A nanobody against the DnaA C-terminal domain

The target was the C-terminal domain of the chromosomal replication initiator DnaA, from an uncultured Caudovirales phage.

Target sequence: MKSIFYKFYYTFKMRLPLEYYIMSNYEKNDSYSINVAKSVISQFDLKNRTRSQEVLMKRQYVMWFLRENTNLPLQKIGDLFGGFNHATIIWAINATNNSLKVKDKVFSYHTEEVKKMINQFINK

Starting nanobody, numbered sequentially along the chain: DVQLQESGGGLVQAGGSLRLSCAASGSISTMRRVGWWRQAPGKEREFVARILLDGIITLADSVKGRFTISIDSAENTLALQMNRLKPEDTAVYYCFARDTGDYWGQGTQVTVSS

Predicted complex (target, then binder):
Amino acid sequence: MKSIFYKFYYTFKMRLPLEYYIMSNYEKNDSYSINVAKSVISQFDLKNRTRSQEVLMKRQYVMWFLRENTNLPLQKIGDLFGGFNHATIIWAINATNNSLKVKDKVFSYHTEEVKKMINQFINK
Amino acid sequence: DVQLQESGGGLVQAGGSLRLSCAASGSISTMRRVGWWRQAPGKEREFVARILLDGIITLADSVKGRFTISIDSAENTLALQMNRLKPEDTAVYYCFARDTGDYWGQGTQVTVSS
Repeated sequence: MKSIFYKFYYTFKMRLPLEYYIMSNYEKNDSYSINVAKSVISQFDLKNRTRSQEVLMKRQYVMWFLRENTNLPLQKIGDLFGGFNHATIIWAINATNNSLKVKDKVFSYHTEEVKKMINQFINK
Repeated sequence: DVQLQESGGGLVQAGGSLRLSCAASGSISTMRRVGWWRQAPGKEREFVARILLDGIITLADSVKGRFTISIDSAENTLALQMNRLKPEDTAVYYCFARDTGDYWGQGTQVTVSS
């Protein structure tokens, strides 16, 4: 027998802000994800402002990871990399999403080690 | 708009297995995030499992080692294989997808009898 609270919940499922809040609190761990990102940034020297495609793609991937796994404002994400403006962060996130959607081989090649390190932290 | 429809729920004895499936109107493999949530009567909804666009999988601690999440690209479905089920796994299970917006399925009931 379904409870009256279950019926009320489905009646009000258009209350997206509450649903979003609950989902974020149980699905994300900001401090853990930030610490994982800091370790990756240090390990791969991702504050380095070189024109290397390798460093650029690794940095973009970690910015994307922080966006997907934390509630950090975009400026705070940029601060972790030595101060990128939030328009640069948006571009990085969109570029990463596009590369992942098409399974871009160059992007995958350059981000493989970062992905492995992140996966080891999350799943160990 | 992406539409999601769960199937595979039902009644099962403790220790048994069920496989949930979620069909989508859009391509599941290109979603930023797909996953499963569950809600027991009178309790808040809780995270079960997810796959991100990069393929990294996360499972809730309470289901690690018992549940497996996967995408069947040929069928365009998200699956949740649930093994060694316990009465505390009893809940309505919801398919979830995120891309340009958040999309939820209607839910499928899973009941685990002791």

Every structure here, and every rise, fall or tie in binding, was computed rather than measured.

Mutant 1 changed I to Q at position 57 and D to L at position 99; predicted target binding was greatly diminished. The binder's I57, in CDR2, had only grazed target N123, while D99, in CDR3, had formed a salt bridge with target K101. Leucine cannot supply that charge, but the mutant had no reliable pose, and neither mutation could be blamed alone.

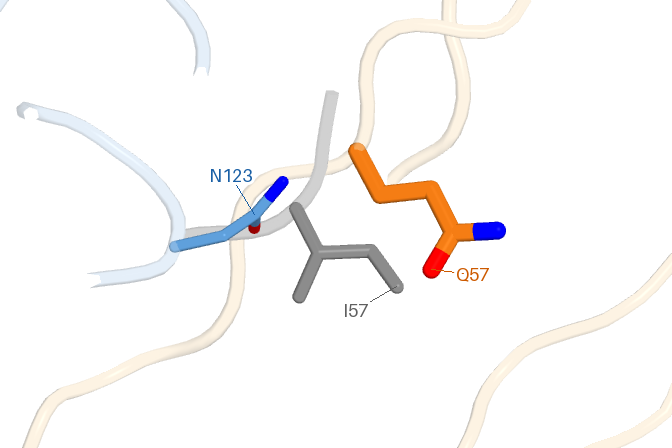
I to Q at position 57 near target N123, with the old side chain gray, the new one orange and target residues blue. Each close-up shows one of several predicted models, with close polar atoms joined by dashes; some don't hold up in repeat predictions, and the text doesn't count them.

Mutant 2. The effect of I to P at position 56 on predicted binding was strongly negative. This CDR2 isoleucine had rested against K115 and N119 on a target helix, and with proline no dependable complex emerged. Proline has less reach and constrains the backbone, so it may have spoiled both the packing and the loop's shape.

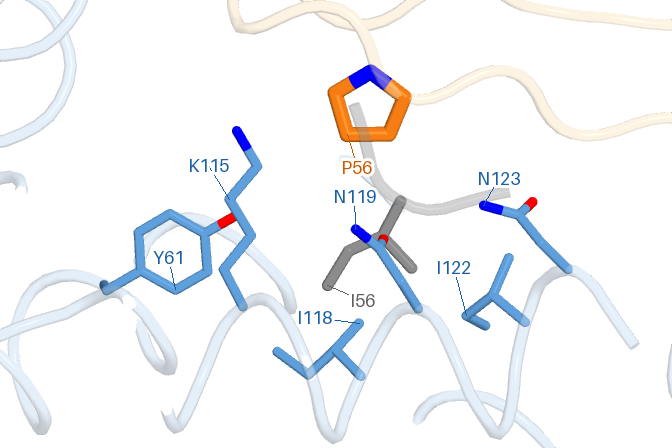
I to P at position 56, with target K115, I118, N119 and I122.

Mutant 3. Following R to S at position 33 and D to A at position 102, the binder was predicted to bind more strongly, and became the incumbent. In CDR1, R33 had made salt bridges with target E27 and E68 and a hydrogen bond to the E68 backbone, but had also sat near the like charge of target K28. Serine merely brushed E27. In CDR3, D102 had grazed target Y20, and alanine made no lasting contact. Elsewhere, binder R98 gained a bridge to E27 and escaped K28, while binder L53 and I56 picked up target W64 and I118. Shedding a bulky, charged side chain may have let the interface settle, though the two mutations were never separated.

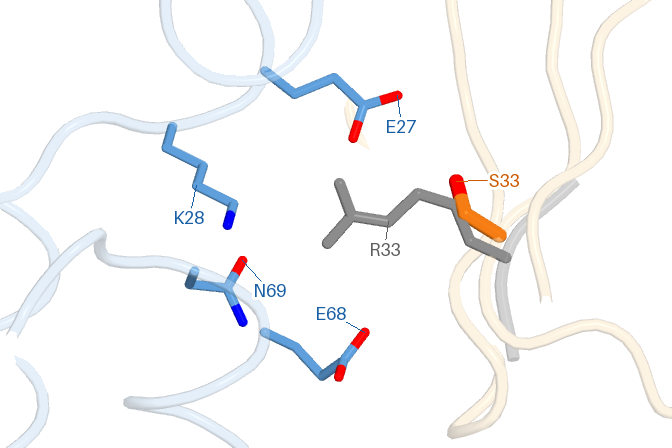
R to S at position 33, with target E27, K28, E68 and N69.

Mutant 4. The variant with I to L at position 28 showed about the same predicted affinity as the incumbent and was not kept. Neither side chain at this CDR1 position held a steady contact with the target, which probably explained the tolerance. The binder's F47 gained packing against target Y26, to no evident benefit.

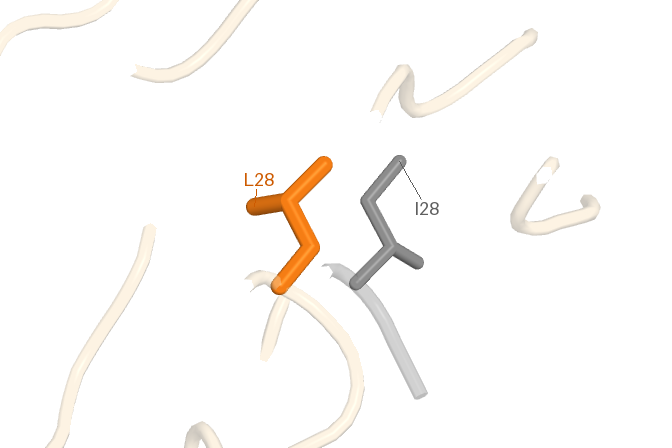
I to L at position 28, with no target residue near enough to be drawn.

Mutant 5 changed I to F at position 56 and F to Y at position 96; predicted binding was sharply diminished. The incumbent's I56 had nestled among target K115, I118, N119 and I122, whereas its F96, in CDR3, had scarcely reached target E27. The mutant could not be placed with confidence. An aromatic ring may have been too bulky at 56, but the added hydroxyl at 96 could also have mattered.

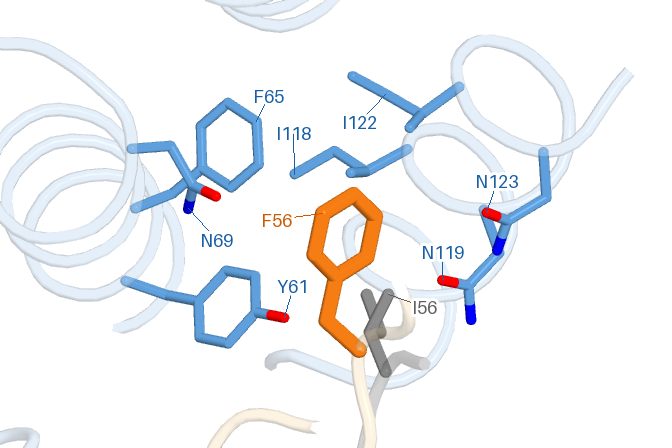
I to F at position 56, with target Y61, F65, I118, N119 and I122.

Mutant 6. The effect of D to S at position 54 with I to L at position 56 was strongly negative for modelled binding. The binder's D54, in CDR2, had hydrogen-bonded to target Y61, packed against Y61, W64 and L100, and made a backbone hydrogen bond with K115. Serine is shorter and uncharged, and leucine moved the branch point of nearby I56. No trustworthy pose remained to show which mattered more.

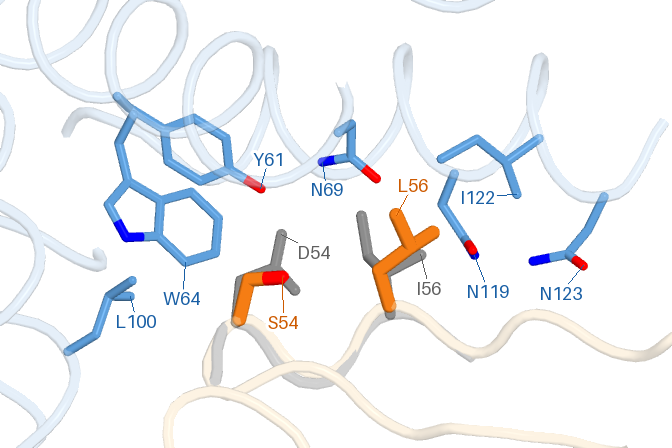
D to S at position 54 and I to L at position 56, overlaid on the earlier pose, with target Y61, W64, L100 and N119.

Mutant 7. Following R to K at position 32 and I to Q at position 56, the binder was expected to bind far more weakly. Its R32, in CDR1, had only skimmed target E68 and N97, and lysine kept the charge. Glutamine put a polar amide where I56 had met target I118 and I122. That seemed the likelier culprit, although the paired mutations and an unresolved pose left it open.

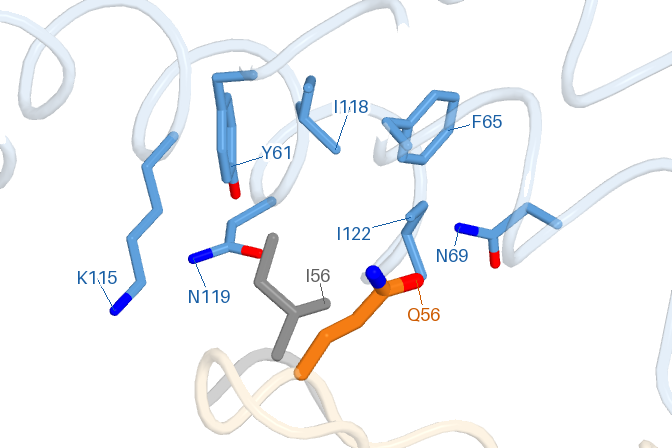
I to Q at position 56, with target K115, I118, N119 and I122.

Mutant 8. The variant with L to Y at position 53 and F to V at position 96 showed a large loss of predicted affinity and no reliable pose. The binder's L53, in CDR2, had fitted against target W64, N97, L100 and K101, where tyrosine may have been too big. Valine removed a ring that hardly touched the target but might have supported the nanobody itself, so either mutation could have been responsible.

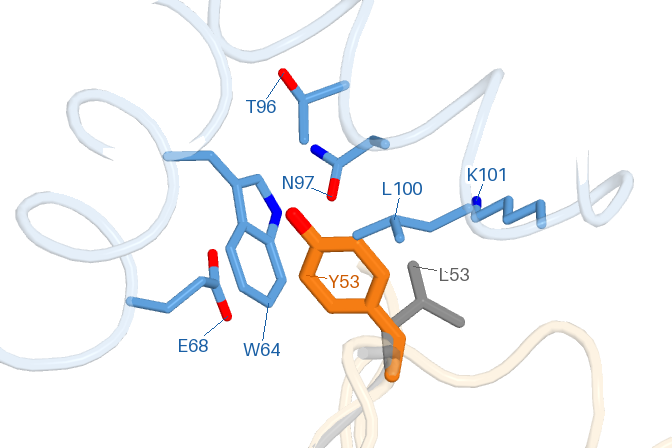
L to Y at position 53, overlaid on the earlier pose, with target W64, N97, L100 and K101.

Mutant 9 changed R to P at position 98; predicted binding was greatly diminished. This CDR3 arginine had formed salt bridges with target E27 and E68, and the proline version found no convincing placement. Besides removing the charge, proline takes away a backbone hydrogen-bond donor and could have distorted the loop.

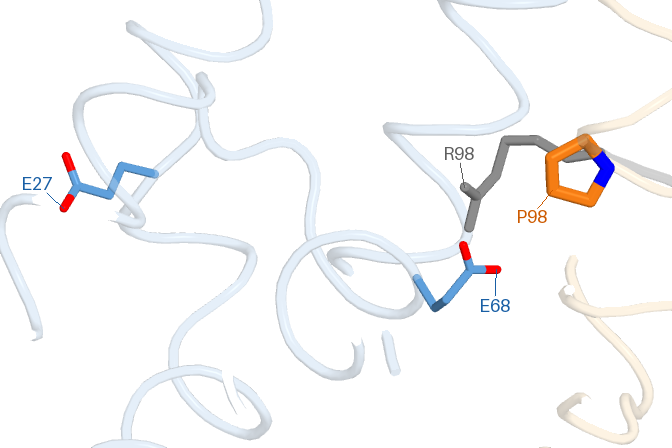
R to P at position 98, with target E27 and E68.

Mutant 10. The effect of L to H at position 53 on computed binding was strongly negative, and the pose became uncertain. This time the mutation stood alone. A flat, polar ring was presumably a poor substitute for leucine against the hydrophobic side chains of target W64 and L100.

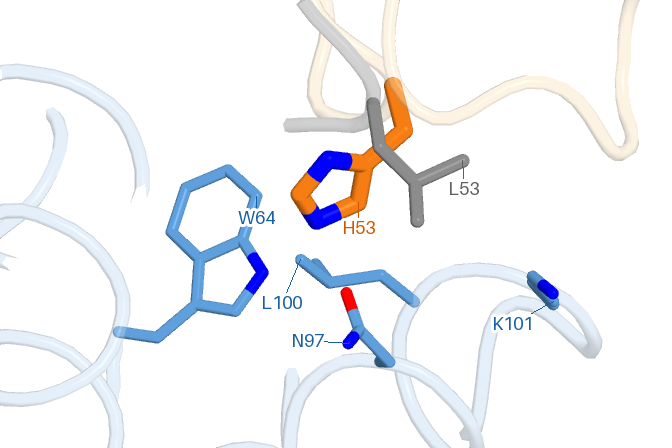
L to H at position 53, overlaid on the earlier pose, with target W64, N97, L100 and K101.

Mutant 11. Following R to T at position 32, the binder was predicted to bind more weakly. Threonine packed against target N97, which arginine had only grazed, but the pose moved. Binder L52, D54 and T58 gained contacts with target E68, K115 and N69, respectively. Meanwhile, binder F47 lost its packing on target E27, R50 its salt bridge to E27, and L53 its contact with target W64. The lost contacts apparently counted for more.

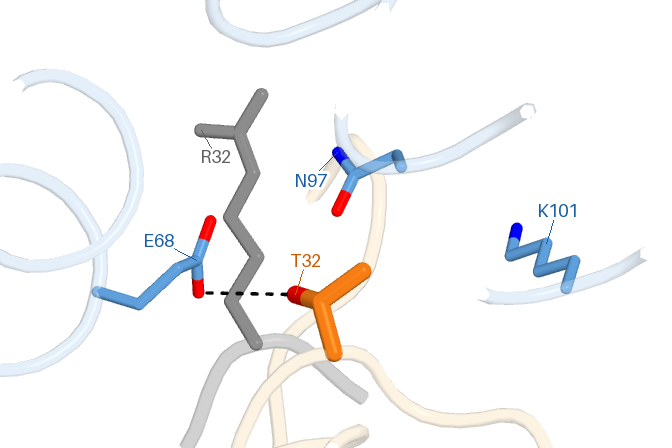
R to T at position 32, with target E68, N97 and K101.

Mutant 12. The variant with R to F at position 50 and A to S at position 102 showed a steep loss of predicted affinity, with no dependable pose. The binder's R50, in CDR2, had gripped target E27 through packing, a salt bridge and a hydrogen bond to its backbone, and had also hydrogen-bonded to target N69. Phenylalanine can make none of those polar bonds. Since binder A102 had no steady contact, position 50 was the more plausible cause, though it was not tested alone.

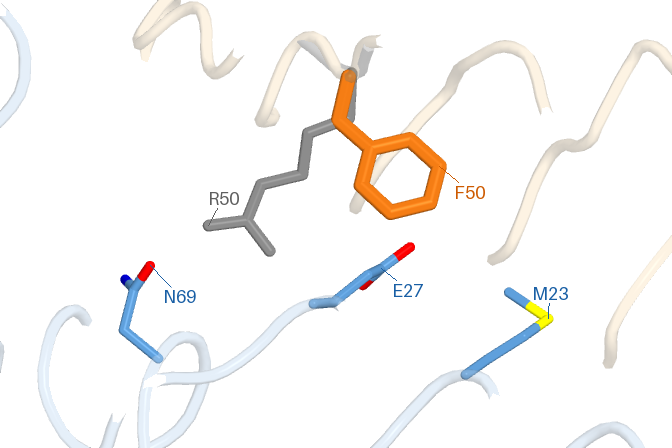
R to F at position 50, overlaid on the earlier pose, with target M23, E27 and N69.

Mutant 13 changed R to K at position 32 and S to I at position 33; modelled binding was sharply diminished. Both original residues had touched the target only lightly, R32 at E68 and N97, and S33 at E27. Isoleucine may have crowded that acidic surface, but the old contacts explained little and the new ones could not be established.

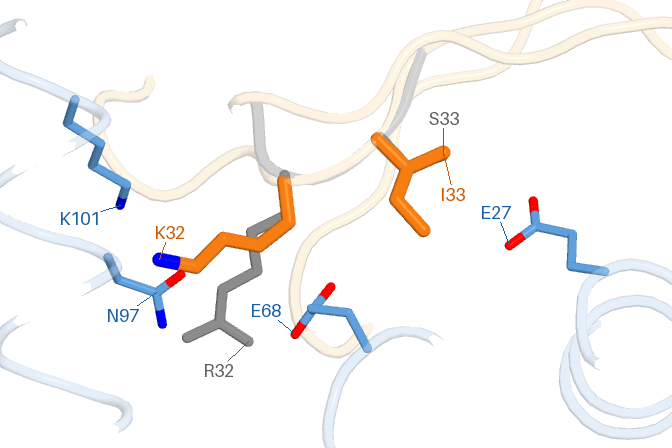
R to K at position 32 and S to I at position 33, overlaid on the earlier pose, with target E27, E68, N97 and K101.

Mutant 14. The effect of L to E at position 53 on predicted binding was strongly negative. Glutamate could in principle have paired with target K101, yet no credible pose appeared. Burying a charge against target W64 and L100 was probably costly, in keeping with a site that preferred an aliphatic side chain.

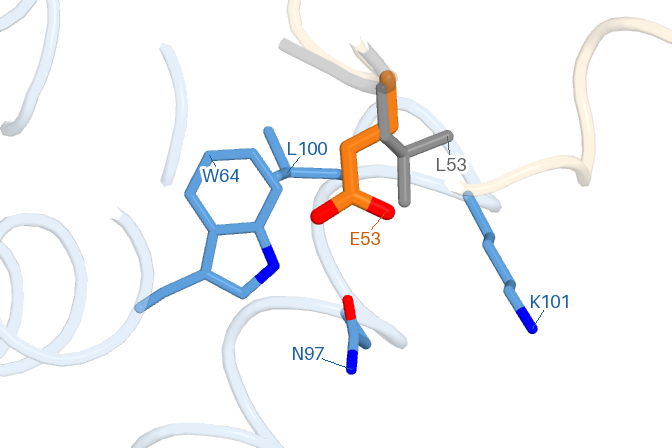
L to E at position 53, overlaid on the earlier pose, with target W64, N97, L100 and K101.

Mutant 15. Following I to L at position 56, the binder was expected to bind far more weakly. Leucine kept target N119 and I122 but lost K115 and I118. The pose shifted, binder L53 left target W64, and binder I57 lost a backbone hydrogen bond with target N123. Because the two side chains are isomers, the site seemed to need isoleucine's shape as well as its hydrophobicity. This mutation alone could also have accounted for mutant 6.

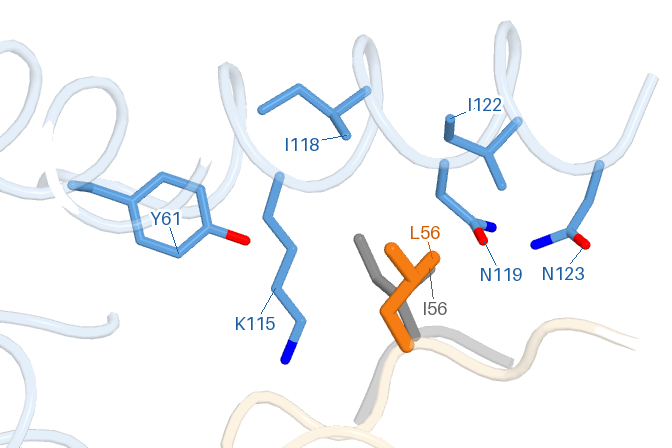
I to L at position 56, with target K115, I118, N119, I122 and N123.

Mutant 16. The variant with R to K at position 98 showed a gain in predicted affinity and became the incumbent. Lysine gave up the salt bridges to target E27 and E68 and lay near the like charge of target K28, while the pose moved and binder F47 gained packing on target Y26. These contacts did not readily explain the gain. They did suggest that proline's trouble here had involved more than lost bridges.

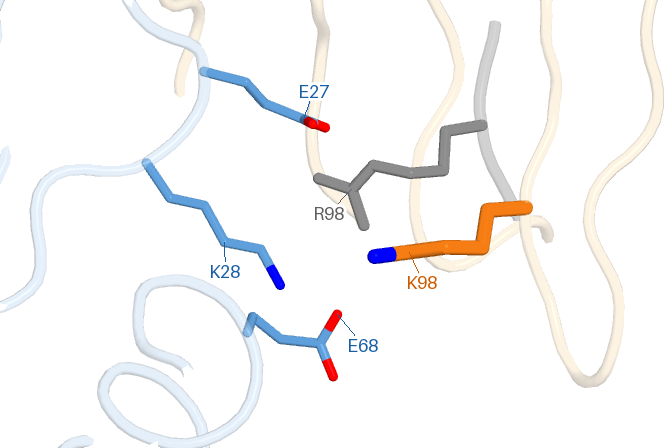
R to K at position 98, with target E27, K28 and E68.

Mutant 17 changed L to I at position 59; predicted binding was diminished. Neither residue at this CDR2 position contacted the target steadily. The pose nevertheless shifted, and packing on target Y26 passed from F47 to W37 in the binder's framework, so the effect was probably indirect.

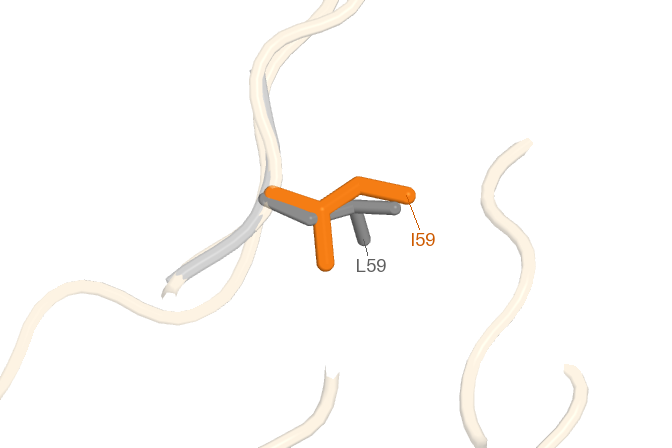
L to I at position 59, with the old binder overlaid on the new pose and no target residue near enough to be drawn.

The best design was therefore mutant 16, carrying R to S at position 33, D to A at position 102 and R to K at position 98. Its predicted binding was far better than that of the start, with moderate confidence in the modelled interface.

Final sequence: DVQLQESGGGLVQAGGSLRLSCAASGSISTMRSVGWWRQAPGKEREFVARILLDGIITLADSVKGRFTISIDSAENTLALQMNRLKPEDTAVYYCFAKDTGAYWGQGTQVTVSS

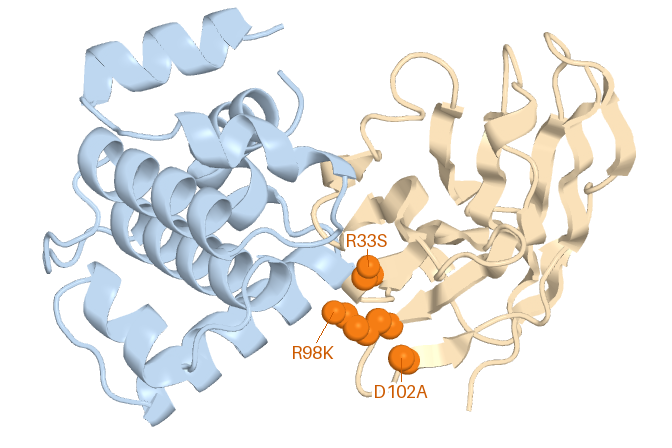
The whole final complex, with the target pale blue, the binder pale orange and side chains that differ from the start as orange spheres.

For this target, the predictions favored a closely fitted CDR2. That meant leucine at 53 against target W64 and L100, and isoleucine at 56 against target K115, I118 and N119. It also meant keeping D54 to hydrogen-bond with target Y61, and R50 to hold target E27 and N69, though these two were only mutated alongside other positions. The binder's framework W37 and F47 packed on the target loop around E27, and its R32 ended up bridging to target E68.

The predictions also favored lysine over arginine at 98, and small residues at 33 and 102 as a pair. They argued against polar or charged side chains at 53, even a conservative swap at 56, proline at 56 or 98, and shortening R32 to threonine. Extra salt bridges were no guarantee of stronger predicted binding, since both improvements removed some at the mutated positions.